# Reading a nanobody interface with an NlpC/P60 protein

The target was an NlpC/P60 domain-containing protein, possibly a single domain of it, and the binder was a nanobody (VHH).

Target sequence: MKVIAFLLLITFSCYAIQDCDAGAAEIVSAARSQKGVPYSWGGGSWKGKSYGIGKGAHTIGFDCSGLAQYAVYKGTGKIIARVASDQYNDGKCARVAYSARQAGDLVFFGSPPYHVGILSGANTFVEAPKTGEVVKEIQVYSTNRQPYVRRCA

Starting nanobody: QVQLQESGGGLVQAGGSLRLSCAKSGRTFSIPFMGWFRQAPGKEREFVAAIDWSGGSTNYADSVKGRFTILRDKGMNTAYLQMNSLEPEDTAVYYCAAVVLDRETYDMKTFWGQGTQVTVSS

Predicted complex (target, then binder):
């Protein structure tokens, strides 16, 4: 009786938690799954990696905001804006102070933002950095970092 | 329904300058990228320059870097191509391109203008 009730509560809670929490964990997992994929200017979207534009025209990959759009879609089903500055102001995601950041949040750089990454922990993020590099996970740096993150989960 | 109208083409002497404009009409949800391509007679269309909406992340073909500048009007869906130090090899039909997001699917689709002739005489 108590064991069955406990298992049902765990199953119900896991289902409800999975619907609410799976987004953040899946955002991180989706971003990490792309480590090693080349940076491609104008490349990628919620559908995944793609050829880009200009210097990215012959490279299948992501730019910074294309990776963010992909990761958020995989984790939440939401399709956020395509470019970094619009993502920073995207009302589909909550505006949260950097000091309250969590894994799965989007971190932004520049004023207006020219770069975005996916927090994988309090002090790490996954990014598509620039032409000639690949998607990687590094420590969050403070240079030009915006004081807010965006929580899409 | 998106229509792109190029303007500013014409005849110019080598070393001269032109500014091309591309005005977008029709309802759009978002235009993350705009750019310029060109096609000389008997050649394939080639990339010239592109700009993102956010903050002017730009990308240029090597053949025009340092001479051409792409700009985008923040308040309007208009892109410009400032072409300086023009050479006879820049002679081509110049096409504007816009990458537009579908409001419902967020799929990206590229729209093209009809082109404007640029002729650089020696």
């Amino acid at each position: 009786m108590k064991v069955i009730a406990f298992l049902l509560l765990i199953t119900f809670s896991c289902y409800a938690i999975q619907d609410c929490d799976a987004g953040a964990a899946e955002i991180v997992s989706a971003a990490r799954s792309q480590k090693g994929v080349p940076y491609s200017w104008g490349g990628g979207s919620w559908k995944g990696k793609s050829y880009g534009i200009g210097k990215g025209a012959h490279t299948i990959g992501f730019d910074c905001s294309g990776l963010a759009q992909y990761a958020v879609y995989k984790g939440t089903g939401k399709i956020i804006a395509r470019v970094a500055s619009d993502q920073y102001n995207d009302g589909k995601c909550a505006r949260v102070a950097y000091s309250a950041r969590q894994a799965g949040d989007l971190v932004f750089f520049g004023s207006p933002p020219y770069h975005v990454g996916i927090l994988s922990g309090a002090n790490t993020f996954v990014e598509a950095p620039k032409t000639g590099e690949v998607v990687k996970e590094i420590q969050v740096y403070s240079t030009n970092r915006q004081p807010y993150v965006r929580r899409c989960a | 329904q998106v229509q792109l109208q190029e303007s500013g083409g014409g005849l110019v002497q080598a070393g001269g300058s032109l500014r091309l404009s591309c005005a977008k009409s029709g309802r759009t949800f978002s235009i993350p990228f705009m750019g310029w391509f060109r096609q000389a007679p008997g050649k394939e269309r080639e990339f010239v320059a592109a700009i993102d909406w956010s903050g002017g992340s730009t990308n240029y073909a090597d053949s025009v870097k340092g001479r051409f500048t792409i700009l985008r009007d923040k308040g309007m869906n208009t892109a410009y191509l400032q072409m300086n130090s023009l050479e006879p090899e820049d002679t081509a039909v110049y096409y504007c391109a816009a990458v537009v997001l579908d409001r419902e699917t967020y799929d990206m689709k590229t729209f093209w203008g009809q082109g404007t002739q640029v002729t650089v005489s020696s």

Residues are numbered sequentially along each chain, without an antibody numbering scheme. All structures and binding effects described here were predicted by computation, and none was measured.

The starting nanobody sat mainly against target loops. From CDR1, P32 touched the target's R82, and F33 nestled among target residues W41, G42, I53 and R82. From CDR2, A50, S57 and N59 met the target's W41, with N59 also reaching its K55. In CDR3, T105, Y106, D107 and M108 engaged target residues W46, K47, I79, R82 and K92. The framework placed F47 against the target's G54, and K65 near the like charge of the target's K55.

Each step made an edit to the parent sequence, meaning the best design up to that point, and was judged against it.

## Step 1: L101Y

The binder's L101, in CDR3, only grazed the target's R82. With tyrosine there, predicted affinity fell sharply. Y101 made a hydrogen bond to the target's Q69, but the backbone bond from the binder's T105 to the target's W46 disappeared. The larger ring may have displaced CDR3, costing more than the new bond returned.

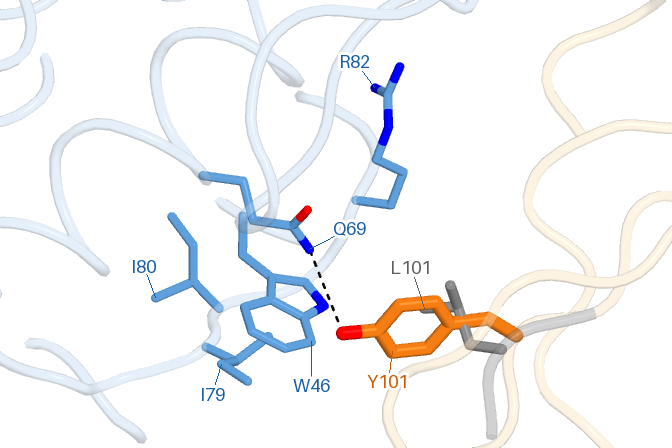
L101Y is shown with the old side chain in gray, the new one in orange, and target residues W46, Q69, I79, I80 and R82 in blue. Throughout, dashed lines are the polar contacts of just the one model drawn; only those that persist from model to model count as bonds in the text.

## Step 2: D107E

In CDR3, the binder's D107 formed a salt bridge with the target's K47. Lengthening it to glutamate made predicted affinity fall. E107 kept the bridge and also lay against that lysine, yet the binder's T105 lost its backbone bond to the target's W46. Reach probably mattered as well as charge, since an extra methylene changes where the loop must sit to pair with the lysine.

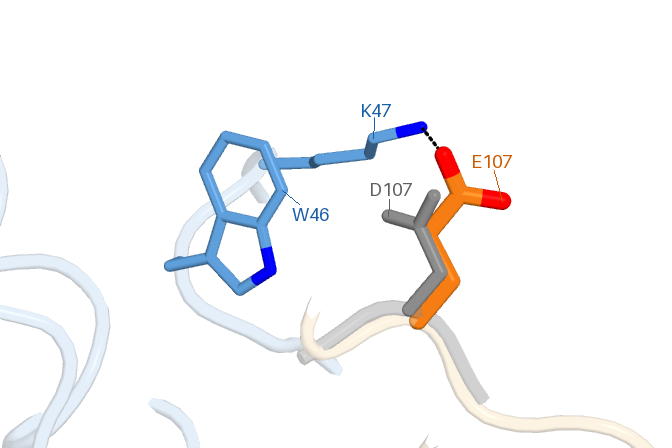
D107E is shown beside target residues W46 and K47.

## Step 3: T105M

The binder's T105, also in CDR3, hydrogen-bonded through its backbone to the target's W46. Methionine brought a large fall in predicted affinity. M105 had no lasting contact with the target. A side chain can influence a backbone bond, and the branched threonine may have favored a loop shape that flexible methionine did not.

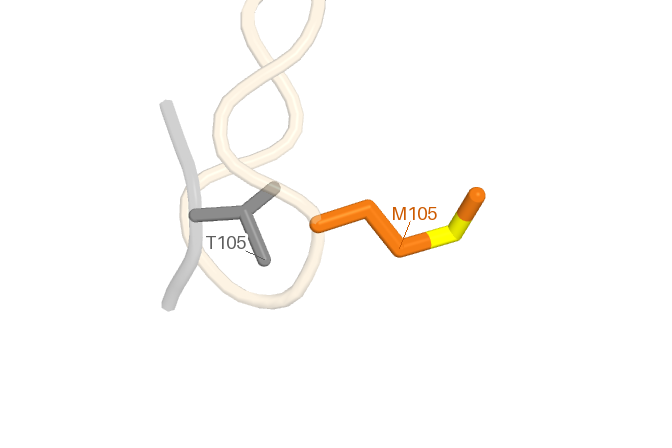
T105M is shown with no target residue near enough to be drawn.

## Step 4: F33E

The ring of the binder's F33, in CDR1, rested among target residues W41, G42, I53 and R82. Predicted affinity fell steeply when glutamate replaced it. The variant could not be placed reliably on the target. An acid might seem a good partner for an arginine, but losing the ring's broad nonpolar surface likely outweighed any attraction.

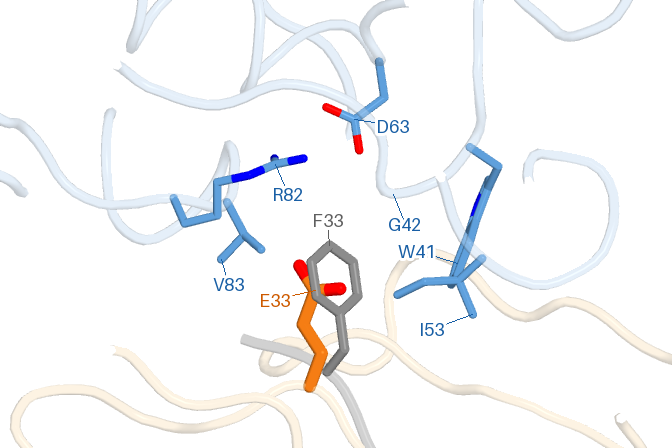
F33E is overlaid on the earlier design's pose, among target residues W41, G42, I53, D63, R82 and V83.

## Step 5: F33R

Arginine was tried at the same binder position, replacing the ring that met the target's W41, G42, I53 and R82. The result was a large fall in predicted affinity, and the binding arrangement was left uncertain. With both charges faring badly, the shared cause was probably removal of the aromatic ring.

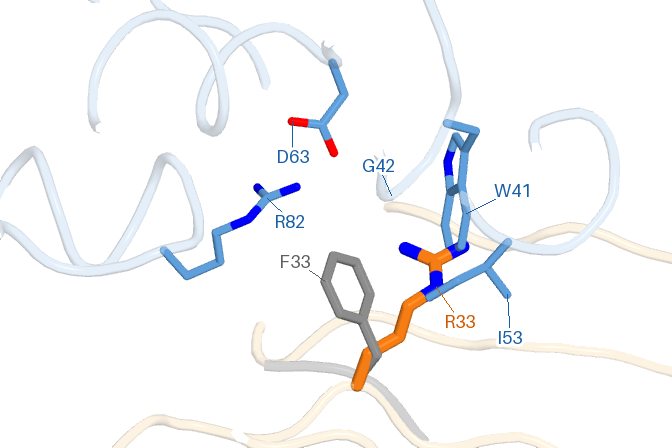
F33R is overlaid on the earlier design's pose, near target residues W41, G42, I53, D63 and R82.

## Step 6: D107M

This edit exchanged the binder's D107, the salt-bridge partner of the target's K47, for uncharged methionine. Predicted affinity fell a long way. No dependable model of the complex emerged. Methionine cannot form an ion pair, and its larger effect compared with glutamate suggested that negative charge helped anchor CDR3.

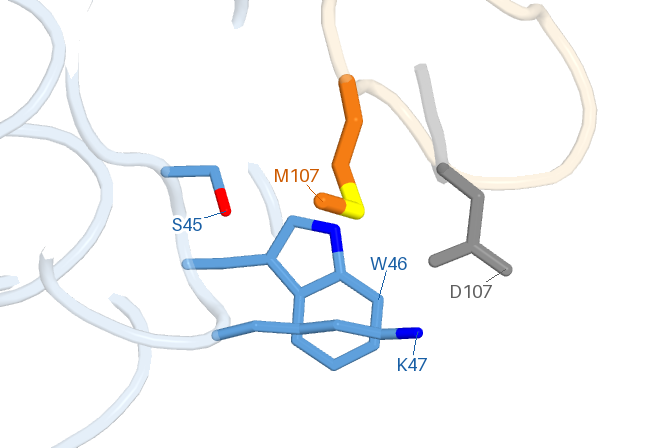
D107M is shown near target residues S45, W46 and K47.

## Step 7: N59H

In CDR2, the binder's N59 touched the target's W41 and K55 and hydrogen-bonded to the backbone of that lysine. Histidine caused predicted affinity to fall heavily. The nanobody's position on the target became uncertain. Histidine can also form hydrogen bonds, but its ring may not have matched the geometry of the compact amide.

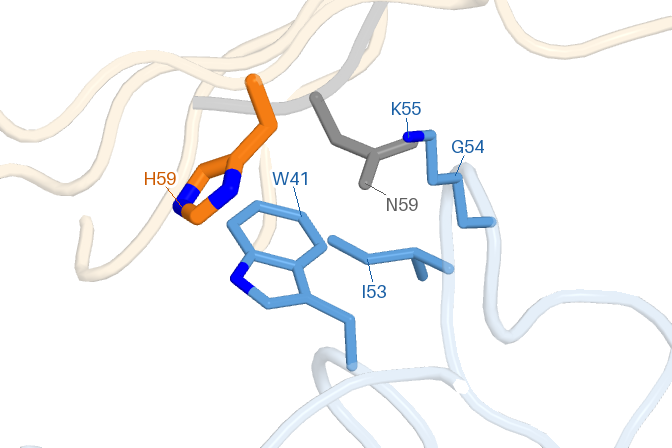
N59H is shown with target residues W41, I53, G54 and K55.

## Step 8: Y106W

The binder's Y106, in CDR3, leaned against the target's I79 and hydrogen-bonded to its K92. With tryptophan, predicted affinity fell. W106 touched the target's I79 and W46 but made no bond to K92. The added nonpolar contact apparently did not make up for the missing hydroxyl or the extra bulk.

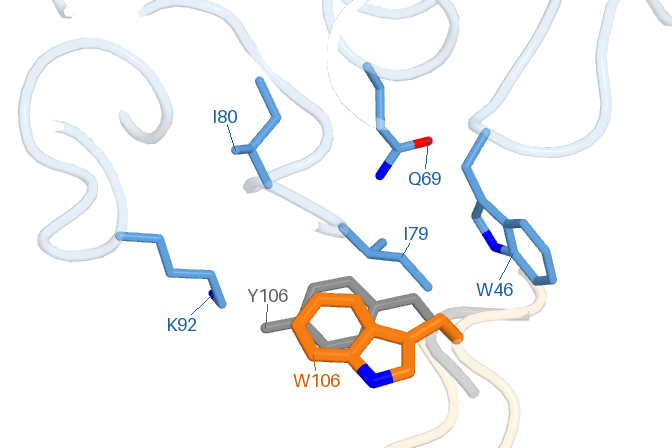
Y106W is shown among target residues W46, Q69, I79, I80 and K92.

## Step 9: F33V

Valine, small and nonpolar, replaced the binder's F33 in its niche among the target's W41, G42, I53 and R82. Predicted affinity fell markedly, and no trustworthy placement was found. Hydrophobic character alone was evidently insufficient. Together with the charged variants, this suggested a need for the size and flat face of a ring.

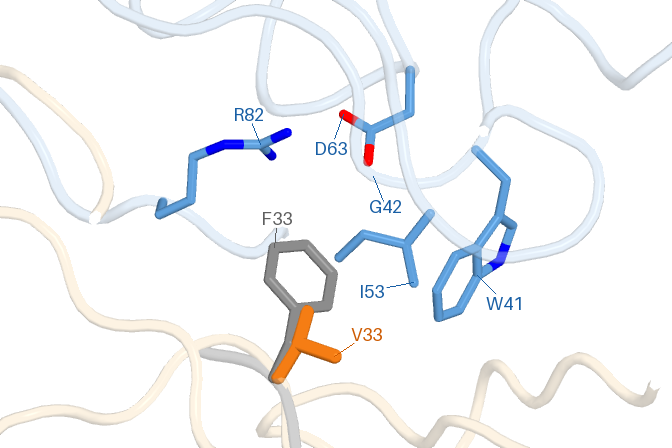
F33V is overlaid on the earlier design's pose, by target residues W41, G42, I53, D63 and R82.

## Step 10: D107S

Serine took the place of the binder's D107, which paired with the target's K47. A large fall in predicted affinity followed. S107 still hydrogen-bonded to the lysine, but the salt bridge was gone, as was the bond from the binder's T105 to the target's W46. Both neutral replacements had cost more than glutamate, pointing to charge first and length second.

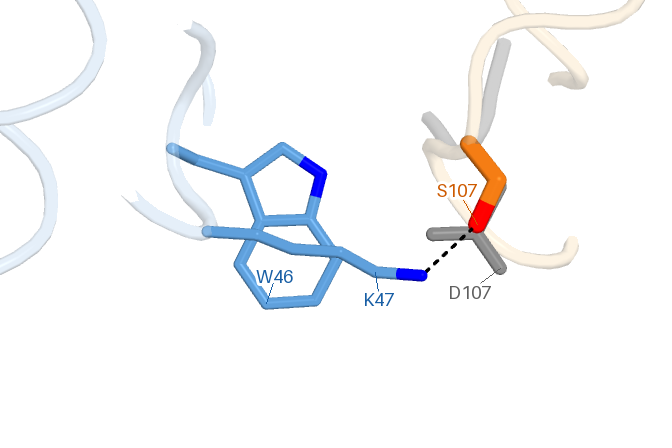
D107S is shown next to target residues W46 and K47.

## Step 11: N59K

The binder's N59, which lay against the target's W41 and bonded to the backbone of its K55, became lysine. Predicted affinity fell sharply. The complex could not be modelled with any certainty. Repulsion from the target's lysine may have contributed, but histidine had also fared badly, so loss of the amide's close fit was the simpler explanation.

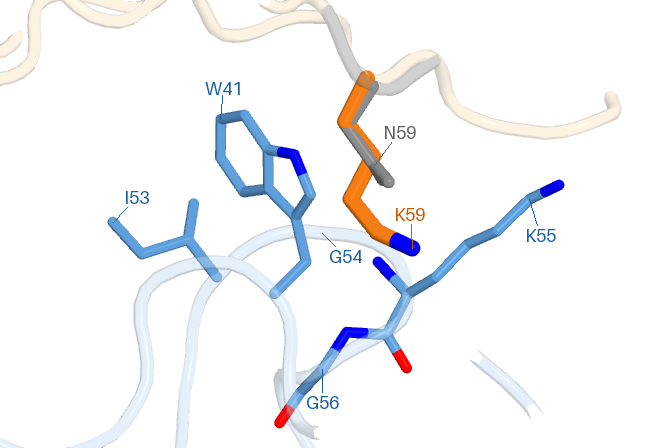
N59K is overlaid on the earlier design's pose, near target residues W41, I53, G54, K55 and G56.

## Step 12: Y106G

Glycine removed the side chain of the binder's Y106, which had met the target's I79 and K92. Predicted affinity rose, and this variant became the parent sequence, the first to displace the starting design.

The backbone of G106 hydrogen-bonded to the target's S45. The binder's R103 bonded through its own backbone to the target's W46, a role T105 gave up, and also bonded to the backbone of the target's I79. The binder's V99 settled against the target's I53, and the binder's K65 no longer sat near the target's K55. Glycine's small size and backbone freedom probably let CDR3 rearrange into a better fit.

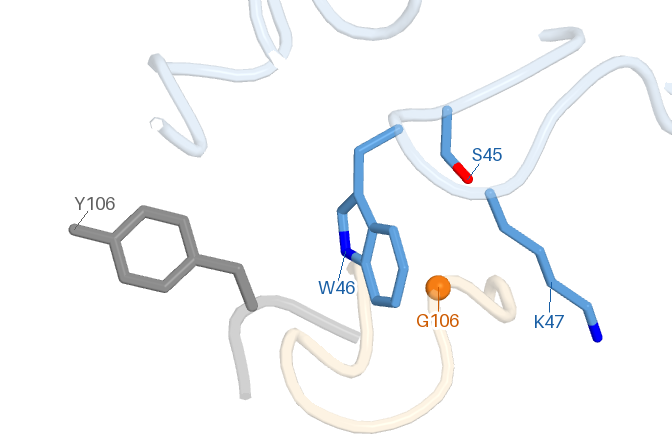
Y106G is shown with the old binder overlaid on the new pose, beside target residues S45, W46 and K47.

## Step 13: S30H

In the new parent sequence, S30 of CDR1 lightly brushed the target's D86. Histidine there made predicted affinity fall steeply. H30 formed no persistent contact with the target, and the contacts did not explain so large an effect.

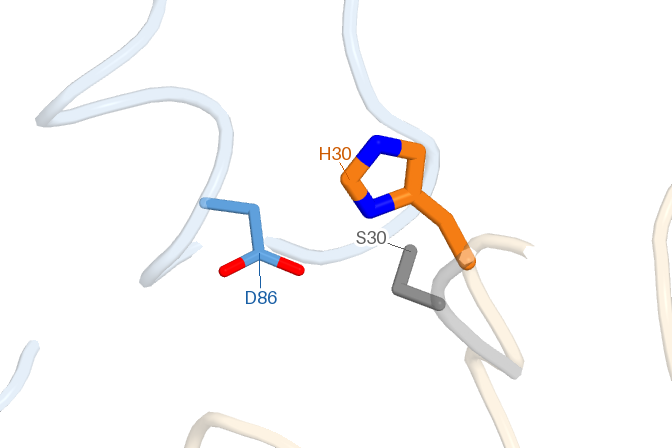
S30H is shown near the target's D86.

## Step 14: G106L

Leucine replaced the binder's G106, whose backbone bonded to the target's S45. Predicted affinity fell far below that of the parent sequence. L106 touched the target's I79, as tyrosine and tryptophan had, while the binder's R103 lost its contacts with both I79 and W46 of the target. A side chain at 106 seemed to compete with the arginine for this surface.

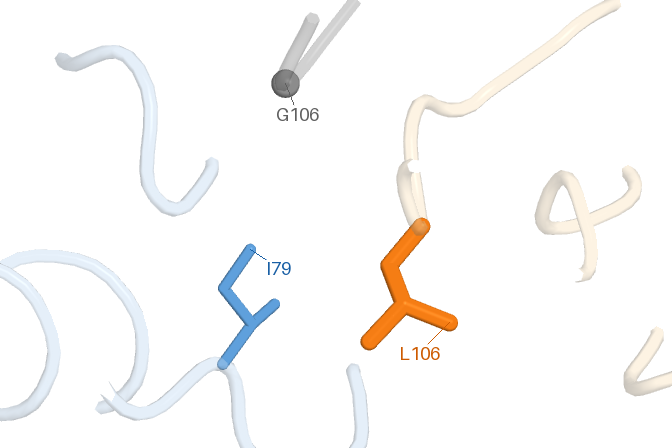
G106L is shown with the old binder overlaid on the new pose, next to the target's I79.

## Step 15: S54I

The binder's S54, in CDR2, hydrogen-bonded to D86 in a target helix. Isoleucine produced a large fall in predicted affinity, with no reliable binding arrangement. It has no hydroxyl to offer, and its nonpolar bulk may have crowded the aspartate and shielded it from water.

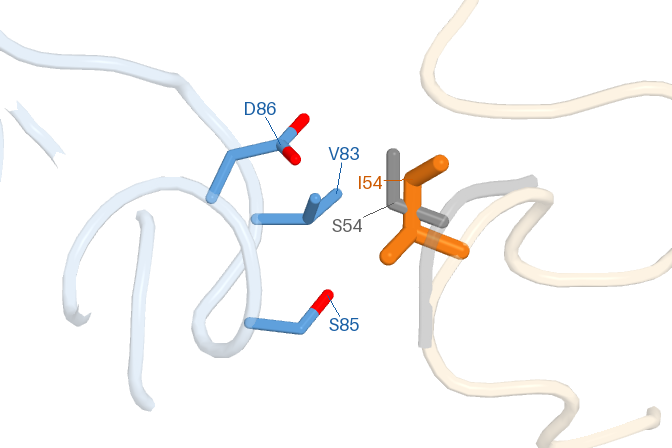
S54I is shown with target residues V83, S85 and D86.

## Step 16: G106K

The binder's G106, bonded through its backbone to the target's S45, was changed to lysine. Predicted affinity fell heavily. K106 made a backbone bond to the target's W46 and lay against its I79, and the binder's M108 regained contact with the target's R82. However, the binder's R103 again lost its hold on W46 and I79. The loop had apparently shifted toward its less favorable starting arrangement.

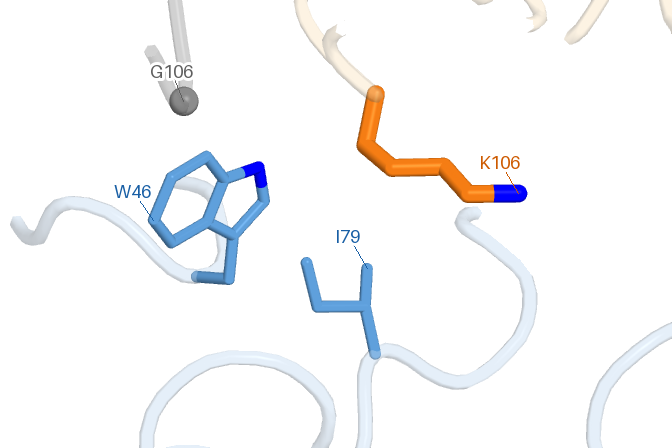
G106K is shown with the old binder overlaid on the new pose, by target residues W46 and I79.

## Step 17: D52I

In CDR2, the binder's D52 rested against the target's V83. With isoleucine, predicted affinity rose, and the edit joined Y106G in the parent sequence. I52 touched both V83 and W41 of the target, and the binder's S54 gained a hydrogen bond to the target's S85. Burying a charge against nonpolar groups is costly, so a hydrocarbon side chain probably suited this patch better.

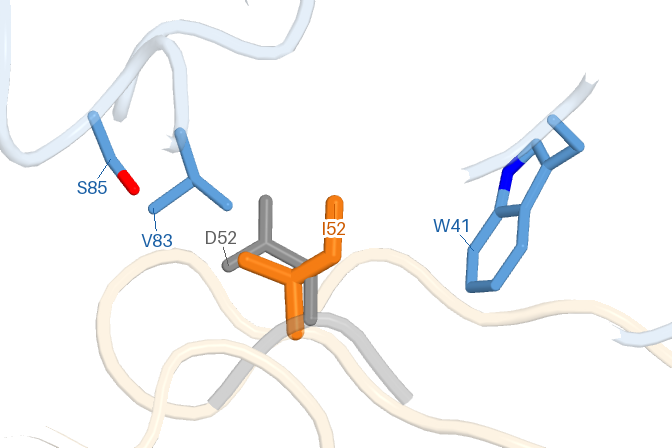
D52I is shown among target residues W41, V83 and S85.

## Step 18: G106D

Aspartate replaced the binder's G106, the backbone partner of the target's S45. The fall in predicted affinity was large. D106 touched the target's I79 and made a backbone bond to its W46. The binder's R103 lost its own bond to W46, and V99 parted from the target's I53. Nonpolar, positive and negative residues had all trailed glycine, suggesting that the difficulty lay in having a side chain here.

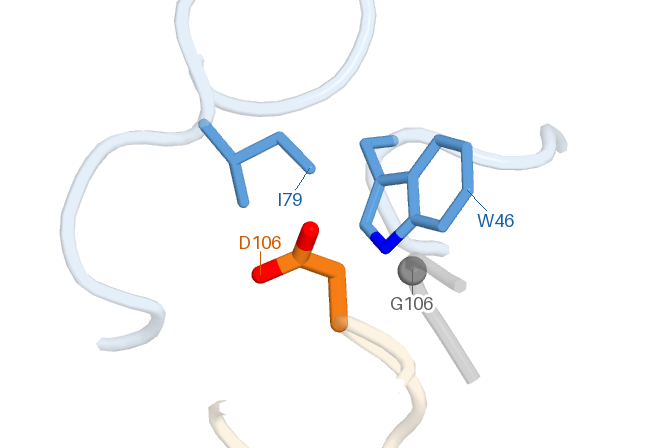
G106D is shown with the old binder overlaid on the new pose, near target residues W46 and I79.

## What the target wants from a binder

The best design overall was D52I/Y106G. Its predicted affinity was far above that of the starting nanobody, and its interface was modelled with confidence.

Final nanobody: QVQLQESGGGLVQAGGSLRLSCAKSGRTFSIPFMGWFRQAPGKEREFVAAIIWSGGSTNYADSVKGRFTILRDKGMNTAYLQMNSLEPEDTAVYYCAAVVLDRETGDMKTFWGQGTQVTVSS

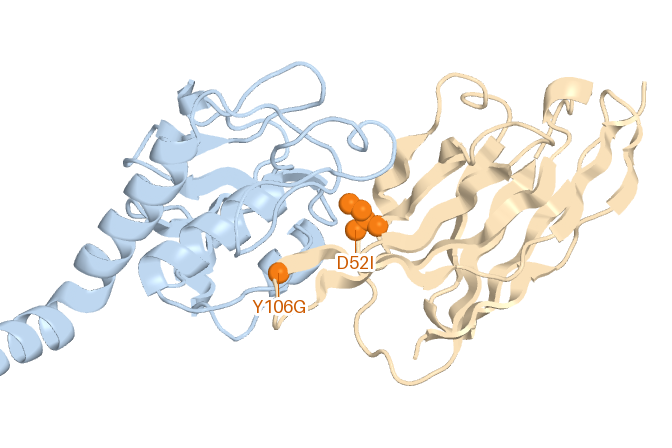
The final complex is shown with the target in pale blue, the binder in pale orange, and the side chains that differ from the start as orange spheres.

The predictions favored a nonpolar center around the target's W41, I53 and V83, covered by phenylalanine at binder position 33 and isoleucine at 52. Around it they favored compact polar residues on the binder: asparagine at 59 for the backbone of the target's K55, serine at 54 for the target's S85 and D86, and aspartate at 107 for the target's K47.

In CDR3, they favored glycine at 106, which bonded to the target's S45 and appeared to let the binder's R103 reach the target's W46 and I79, and V99 reach its I53. Those two binder residues were never edited, so their preferences remained untested, as did that of the binder's D62, which formed a salt bridge with the target's K55 in the final model.

The predictions argued against a charged or small residue at binder position 33, a neutral or longer one at 107, histidine or lysine at 59, isoleucine at 54, and every side chain tried at 106. The larger residues tried at 30, 101 and 105 were also disfavored. Across CDR3, a new contact at the edited residue was a poor guide to predicted affinity, because it often came at the expense of contacts elsewhere in the loop.